The starting design is a 75-residue minibinder that sits against an Ig-like SoxY domain-containing protein from Pseudomonadota, using two of its strands to make backbone hydrogen bonds with the target.

Target sequence: MREGRRVLLQRAVTLFAVPAAMLMGPKAALATPQGAADHLRKLEAGDAVPGRISIDMADIAENGNAVPITIRVDSPMTEADHVQAIHVVAEGNPSPGVASFLFNPSSGRAEVKFRVRLAQSQRIVAVARMNDGSLRSAAREVKVALGGCGG

Starting binder: MEERKYHPVRVKFEQEDDPDPNAFVTVNLILDGKEYTVEKELEPGEEVILVVYKDKENEEPKPGTDPKDVKPFEQ

This is the structural model for those sequences.
């Protein structure tokens, strides 16, 4: 089905010009802050308050294919005070969801390190859901020299 | 003091539409005050559980995946 749609789209270009704005349908949770915010809302991570979470990564990524990133949450990781989830989105990626991490109170330190693909210079947003139901967030800008979309 | 159960970190990598595979995840799990690094290369959209566990109280902790493969410490 997906290959069939690609072939059809290539031939449809010759048959009927589709306005570029219409190619931006639902698939294009388009490299925009709204698309990332909508993604976080679907994860029940909308409307977070800044604080308690930090994003550690380079200010400039020479290559956006696999950018190192560390997310830390300021929590003692006890039954009374721990992170339950960390959700990460990339506002400038065509598909803004990056990763989710689910924790239990005895994990010790709420810290994850991974690589993210960044299509362009953008803002990265991380949201922590704490055990009391509160949502805490951090965001930071990163410049990407070699990204597929950000050029 | 009661033996602690390992509580894993569940990871879902969401960059499903990207053919570039380097969804490499490293987590720092802490057991008994020591930090352990667990690494896993994930495929786009993959969901995995990363753990550090001991088979017995006096053994060195080991990295693992999937909580079903990791038993909690003896009760």
């Amino acid at each position: 089905m997906r290959e069939g749609r690609r072939v059809l789209l290539q031939r449809a270009v010759t048959l009927f010009a589709v306005p570029a704005a219409m190619l931006m349908g639902p698939k294009a949770a388009l490299a925009t802050p709204q698309g990332a915010a909508d993604h976080l809302r679907k994860l029940e991570a909308g409307d977070a308050v800044p604080g308690r979470i930090s994003i550690d990564m380079a200010d400039i990524a020479e290559n956006g294919n696999a950018v190192p990133i560390t997310i830390r949450v300021d929590s003692p990781m006890t039954e009374a005070d721990h992170v339950q989830a960390i959700h990460v989105v990339a506002e400038g990626n065509p598909s803004p969801g990056v990763a989710s991490f689910l924790f239990n109170p005895s994990s010790g330190r709420a810290e994850v390190k991974f690589r993210v693909r960044l299509a362009q210079s953008q803002r990265i947003v991380a949201v922590a859901r704490m055990n009391d139901g509160s949502l805490r967030s951090a965001a930071r800008e990163v410049k990407v020299a070699l990204g597929g979309c950000g050029g | 003091m009661e033996e602690r159960k390992y509580h894993p970190v569940r990871v879902k990598f969401e960059q499903e539409d990207d053919p570039d595979p380097n969804a490499f995840v490293t987590v720092n799990l802490i057991l008994d005050g020591k930090e352990y690094t667990v690494e896993k290369e994930l495929e786009p959209g993959e969901e995995v559980i990363l753990v550090v566990y001991k088979d017995k109280e006096n053994e060195e902790p080991k990295p693992g995946t999937d909580p079903k493969d990791v038993k909690p410490f003896e009760q």

Both the structures and the effects of mutations are computed predictions, not measurements. The binder's first strand pairs with target Ser100 and Leu102, and its second with target Lys113 and Arg115. Valines on these strands rest against the target's Phe101, Phe103, Val112 and Phe114, while binder Asp18 and Glu35 form salt bridges with target Arg117 and Arg109, respectively. Each step mutates the best design so far, which I'll call the template.

Engineered into the template, N22H is predicted to preserve binding. The loop asparagine only grazes target Ala66 and Arg115, whereas histidine settles against Ala66, and the backbone of binder Pro8 gains a hydrogen bond to target Ser107. These additions bring no clear benefit, so the template stands.

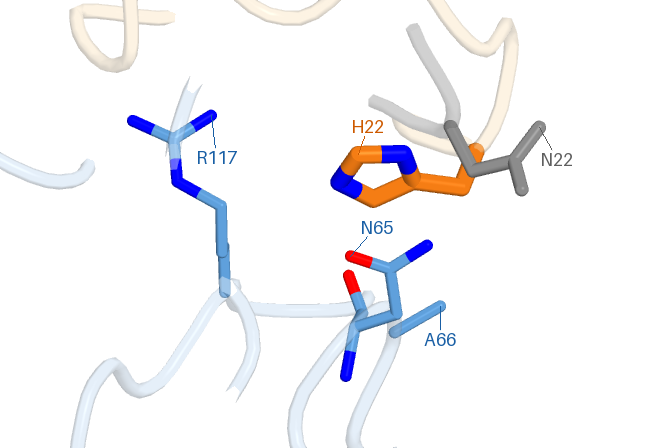
N22H near target Asn65, Ala66 and Arg117, with the old side chain in gray, the new one in orange and target residues in blue. Here and below, any dashes link polar atoms that lie close in one sampled model; a bond that most other predictions lack is treated as absent in the text.

With K12L, modelled binding stays put. This first-strand position holds target Ser100 through its backbone, which leucine does just as lysine does. That probably explains why the charge is dispensable here. The template keeps lysine.

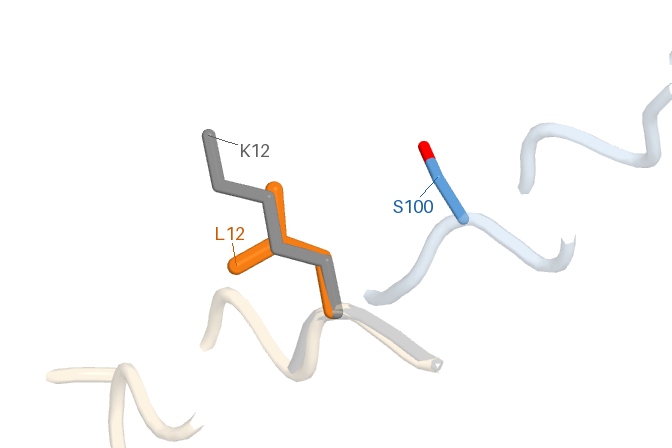
K12L beside target Ser100.

By the model's reckoning, L29R is as good a binder as the template. Leucine on the second strand brushes target Ser107. The longer arginine also reaches target Phe103, Gly108 and Arg109, but touches them all only lightly, and it is not adopted.

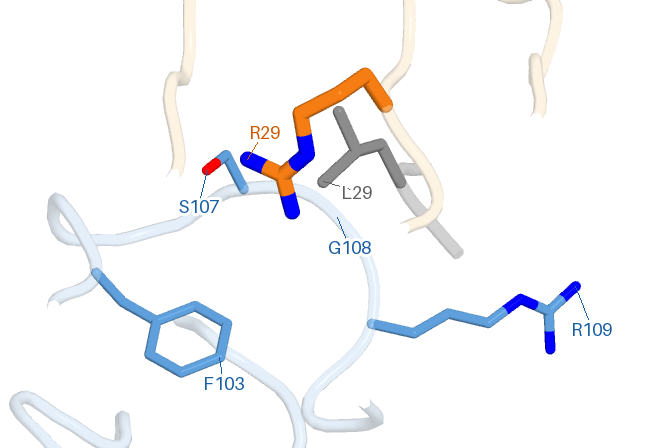
L29R with target Phe103, Ser107, Gly108 and Arg109.

Q15N comes out level in predicted affinity. The loop glutamine lies against target Val98 and Arg117 and hydrogen bonds to the Arg117 backbone. The shorter asparagine gives that up for a backbone bond with Val98, apparently an even trade. Glutamine stays.

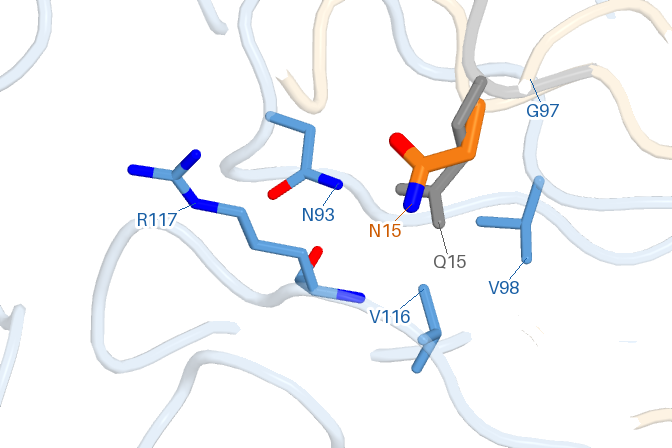
Q15N among target Gly97, Val98, Val116 and Arg117.

Built into the template, N28F tightens predicted binding. The second-strand asparagine hydrogen bonds to target Glu111, while phenylalanine spreads across target Arg109, Glu111 and Lys113 and pairs its backbone with Arg109. These charged residues have nonpolar stems, which likely make a good bed for a ring. Elsewhere, binder Pro8 gains its bond to target Ser107, and binder Ile30 comes off Arg109. N28F is carried forward.

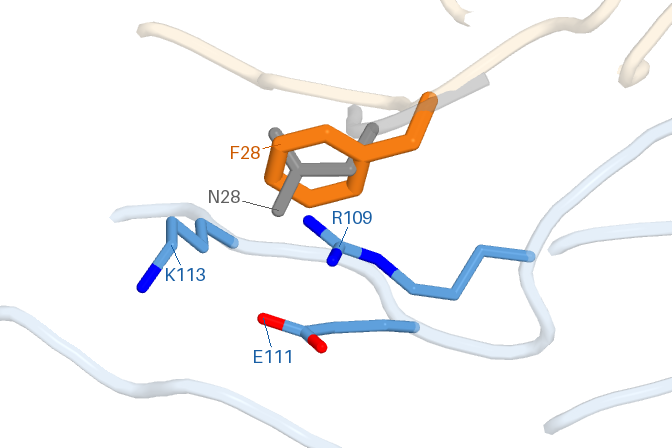
N28F against target Arg109, Glu111 and Lys113.

When R10V and V25W go in together, predicted binding drops sharply. Binder position 10, on the first strand, keeps its backbone bond and packing with target Leu102. On the second strand, Val25 touches target Phe101 and Phe114, but tryptophan retains only Phe114. Binder Phe28 and Ile30 also lose their backbone bonds to target Arg109 and Ser107, despite gains elsewhere. The bulky ring may be displacing the strand, though this step cannot separate the mutations. Neither is kept.

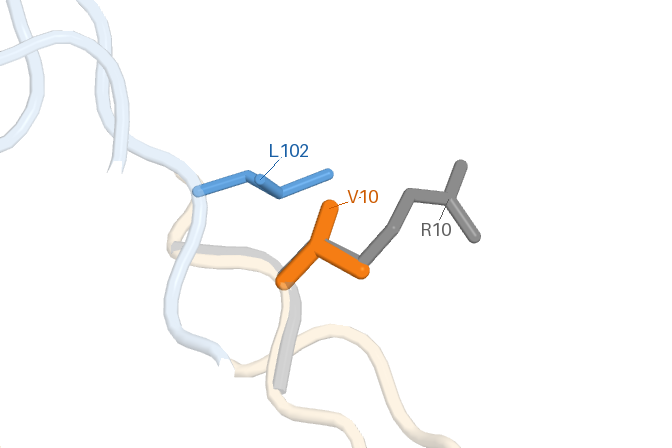
R10V beside target Leu102.

The model rates I30T on a par with the template. Threonine keeps this second-strand position's backbone bond to target Ser107 and loses isoleucine's contact with target Gly108, which therefore seems to matter little. Isoleucine remains.

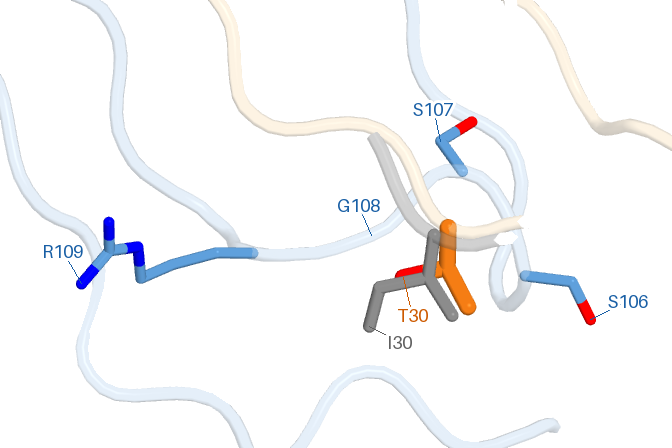
I30T along the target loop from Ser106 to Arg109.

V25W alone gives a loss in predicted affinity. Tryptophan keeps valine's contacts with target Phe101 and Phe114 and adds Ala99, yet binder Ile30 again loses its backbone bond to target Ser107. More contact need not mean a better fit, and the mutation is dropped. The loss is smaller than with the pair, suggesting that R10V does harm of its own, at least alongside tryptophan.

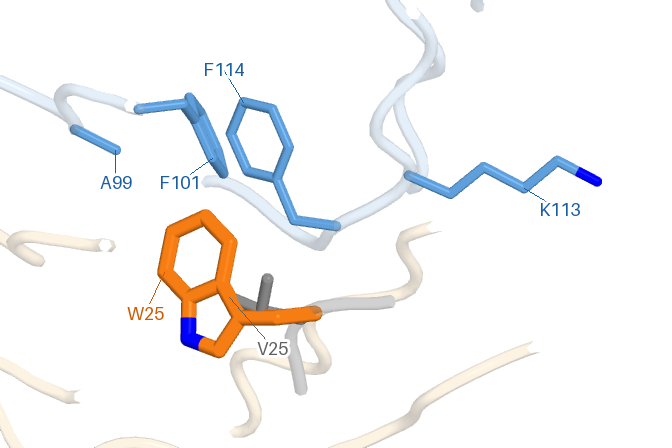
V25W with target Ala99, Phe101, Lys113 and Phe114.

Put into the template, Q15D is expected to loosen binding. Glutamine's packing and hydrogen bond give way to glancing contacts with target Gly97, Val98 and Arg117, and no salt bridge forms with that arginine. The similarly sized asparagine has a compensating backbone bond that aspartate lacks, so shortening alone is unlikely to be the cause. The template is unchanged.

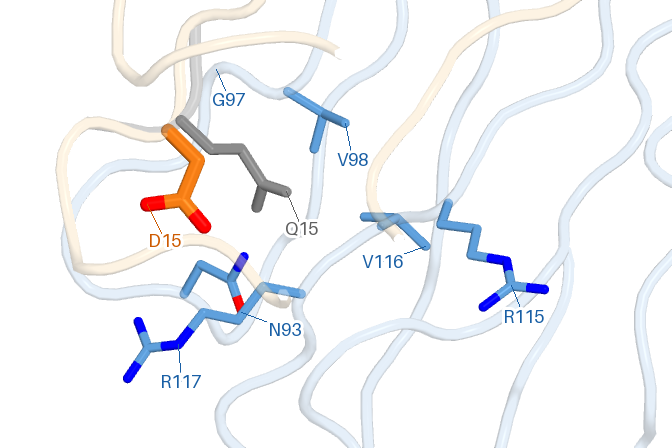
Q15D near target Gly97, Val98 and Arg117.

With H7S and P21A together, computed binding goes up. On the first strand, histidine leans on target Ser106 and Ser107 and bonds to the Ser106 backbone, whereas serine bonds to the backbones of both. In the binder's loop, Pro21 has no lasting contact, and alanine just reaches target Ala66. Binder Pro8 and Gln15 gain packing on target Ser106 and Val116, respectively, though binder Ile30 loses its backbone bond. A small polar residue may suit this target loop, but neither mutation can be credited separately. Both join the template.

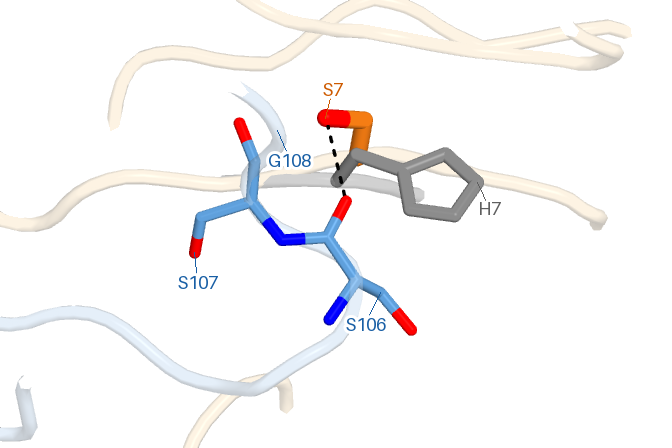
H7S beside target Ser106, Ser107 and Gly108.

By the model's estimate, A23L is a stronger binder than the template. The second-strand alanine hardly reaches target Arg115, while leucine lies against target Phe114 and Val116. Binder Phe24 gains a backbone bond with Arg115, although binder Gln15 lets go of Val116 and Arg117. Engaging this target strand more fully seems to outweigh that cost, and leucine is carried forward.

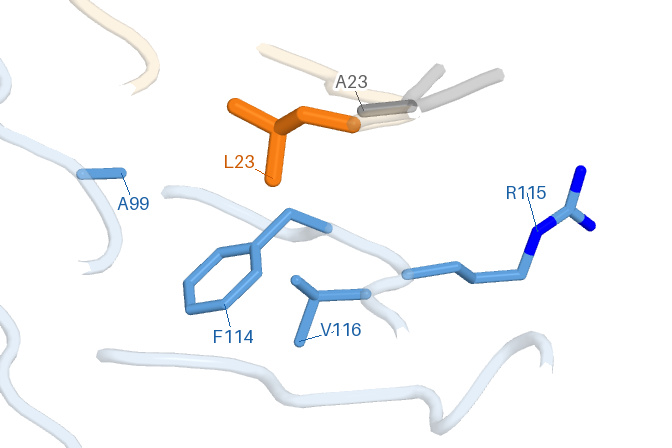
A23L with target Ala99, Phe114, Arg115 and Val116.

For D17E, the prediction is unchanged affinity. The extra methylene takes this loop residue from skimming target Ser95 to resting on Pro94 and Ser95. That contact apparently adds little, and aspartate stays.

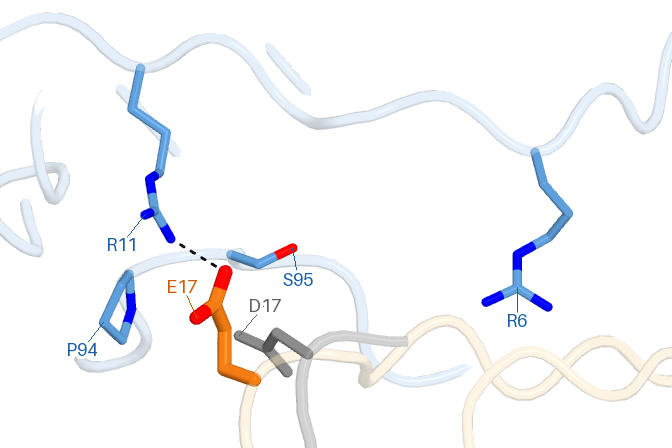
D17E with the target's Arg6, Arg11, Pro94 and Ser95.

Introducing V25I loosens predicted binding. In this template valine contacts target Phe101, and isoleucine adds Phe114, so the contacts alone do not explain the loss. Since tryptophan also fares worse, a reasonable inference is that the site has little spare room. Valine is retained.

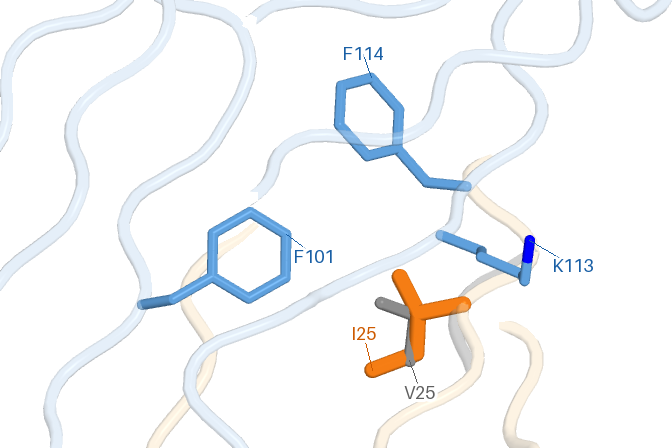
V25I near target Phe101, Lys113 and Phe114.

With D32F, predicted binding holds steady. Neither side chain makes lasting contact with the target from this binder loop, so the ring has no target surface to cover. It is not kept.

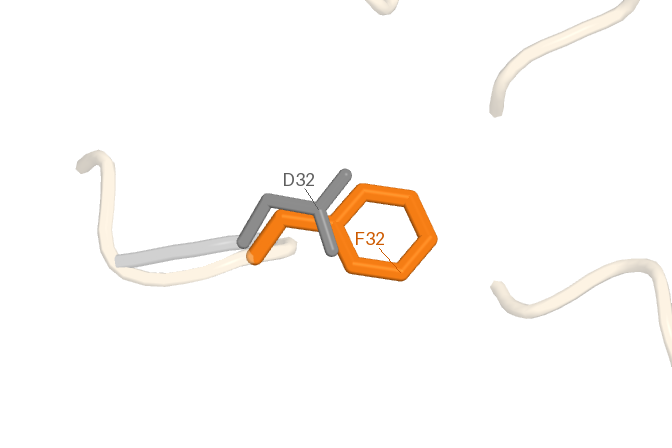
D32F, with no target residue close enough to be drawn.

As modelled, L23S binds as well as the template. Serine gives up leucine's contacts with target Phe114 and Val116, but lies against Arg115 and hydrogen bonds to its backbone. Binder Gln15 regains target Arg117, while other contacts go, including the backbone bond from binder Phe24. Position 23 thus seems able to work through either hydrophobic packing or a polar bond, neither of which alanine supplies. Leucine stays.

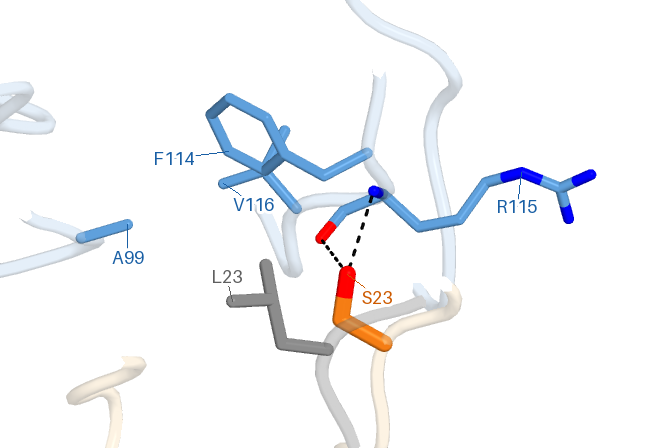
L23S with target Ala99, Phe114, Arg115 and Val116.

P8I costs predicted affinity. Isoleucine keeps the backbone bond from this first-strand position to target Ser107, but loses proline's packing against target Asn104 and Ser106. The compact, rigid ring probably fits this loop better, and it remains in the template.

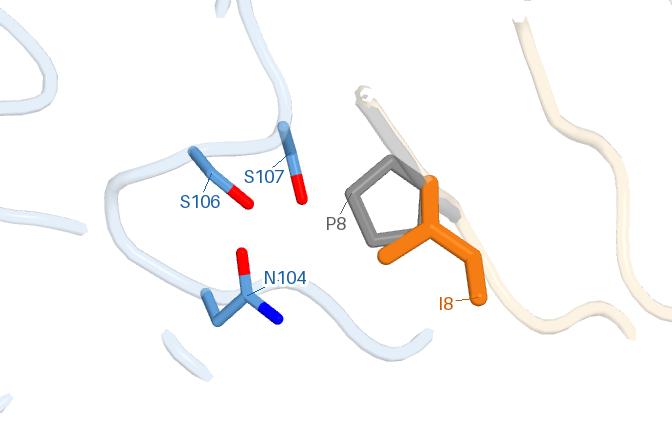
P8I beside target Asn104, Ser106 and Ser107.

Engineered into the template, F28D weakens modelled binding. The ring's packing across target Arg109, Glu111 and Lys113 disappears, along with the backbone bond to Arg109. Aspartate also puts a negative charge close to Glu111, likely adding repulsion despite the basic neighbours. Phenylalanine stays.

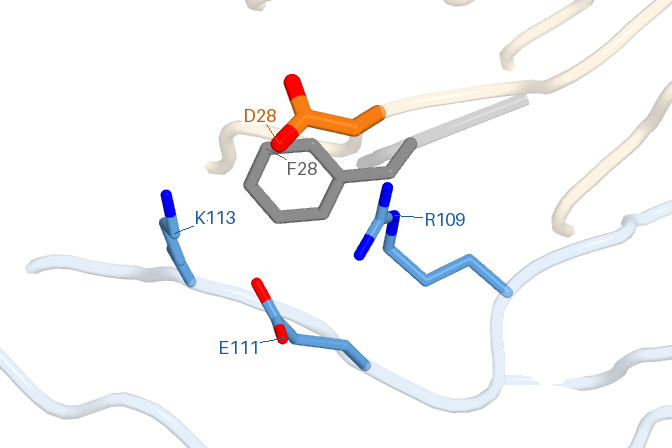
F28D facing target Arg109, Glu111 and Lys113.

With V70Y, predicted binding rises. Valine in this binder loop has no persistent target contact, and tyrosine only grazes target Asn104, which is too little to explain the gain. An indirect effect on the loop's position is possible. The mutation is kept.

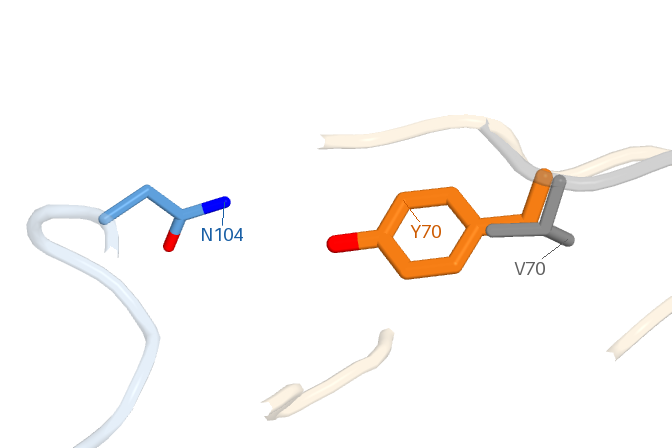
V70Y near target Asn104.

The best design overall carries H7S, P21A, A23L, N28F and V70Y. It is predicted to bind far better than the start, and its interface is modelled with confidence.

Final binder: MEERKYSPVRVKFEQEDDPDANLFVTVFLILDGKEYTVEKELEPGEEVILVVYKDKENEEPKPGTDPKDYKPFEQ

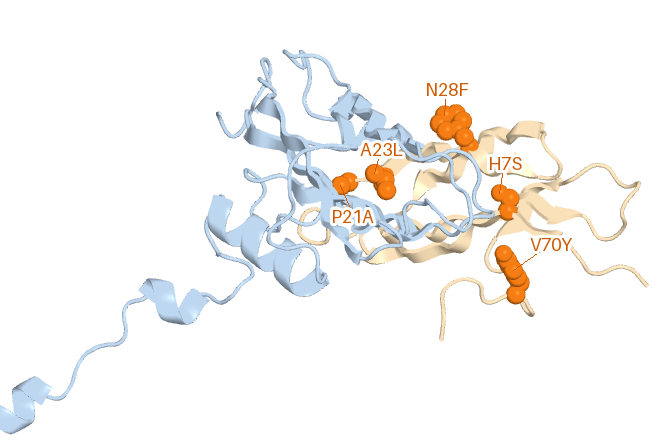
The whole final complex, with the target in pale blue, the binder in pale orange and side chains that differ from the start as orange spheres.

For this target, the predictions favor backbone pairing along both binder strands, through positions 10 and 12 and positions 24, 26 and 28, with valines at 9, 11 and 25 against the target's phenylalanines. They favor an aromatic ring at binder position 28 over target Arg109, Glu111 and Lys113, proline at 8, and leucine or serine at 23. Serine at 7 and alanine at 21 are supported as a pair, and tyrosine at 70 helps for unclear reasons. Around this core, binder Glu14 hydrogen bonds to target His39 and Ser100, binder Asp18 and Glu35 pair with target arginines, and binder Phe73 covers target Leu102 to Asn104, though no step tests those positions.

The predictions argue against enlarging binder Val25, especially to tryptophan together with R10V, against isoleucine at 8, and against aspartate at 15 or 28.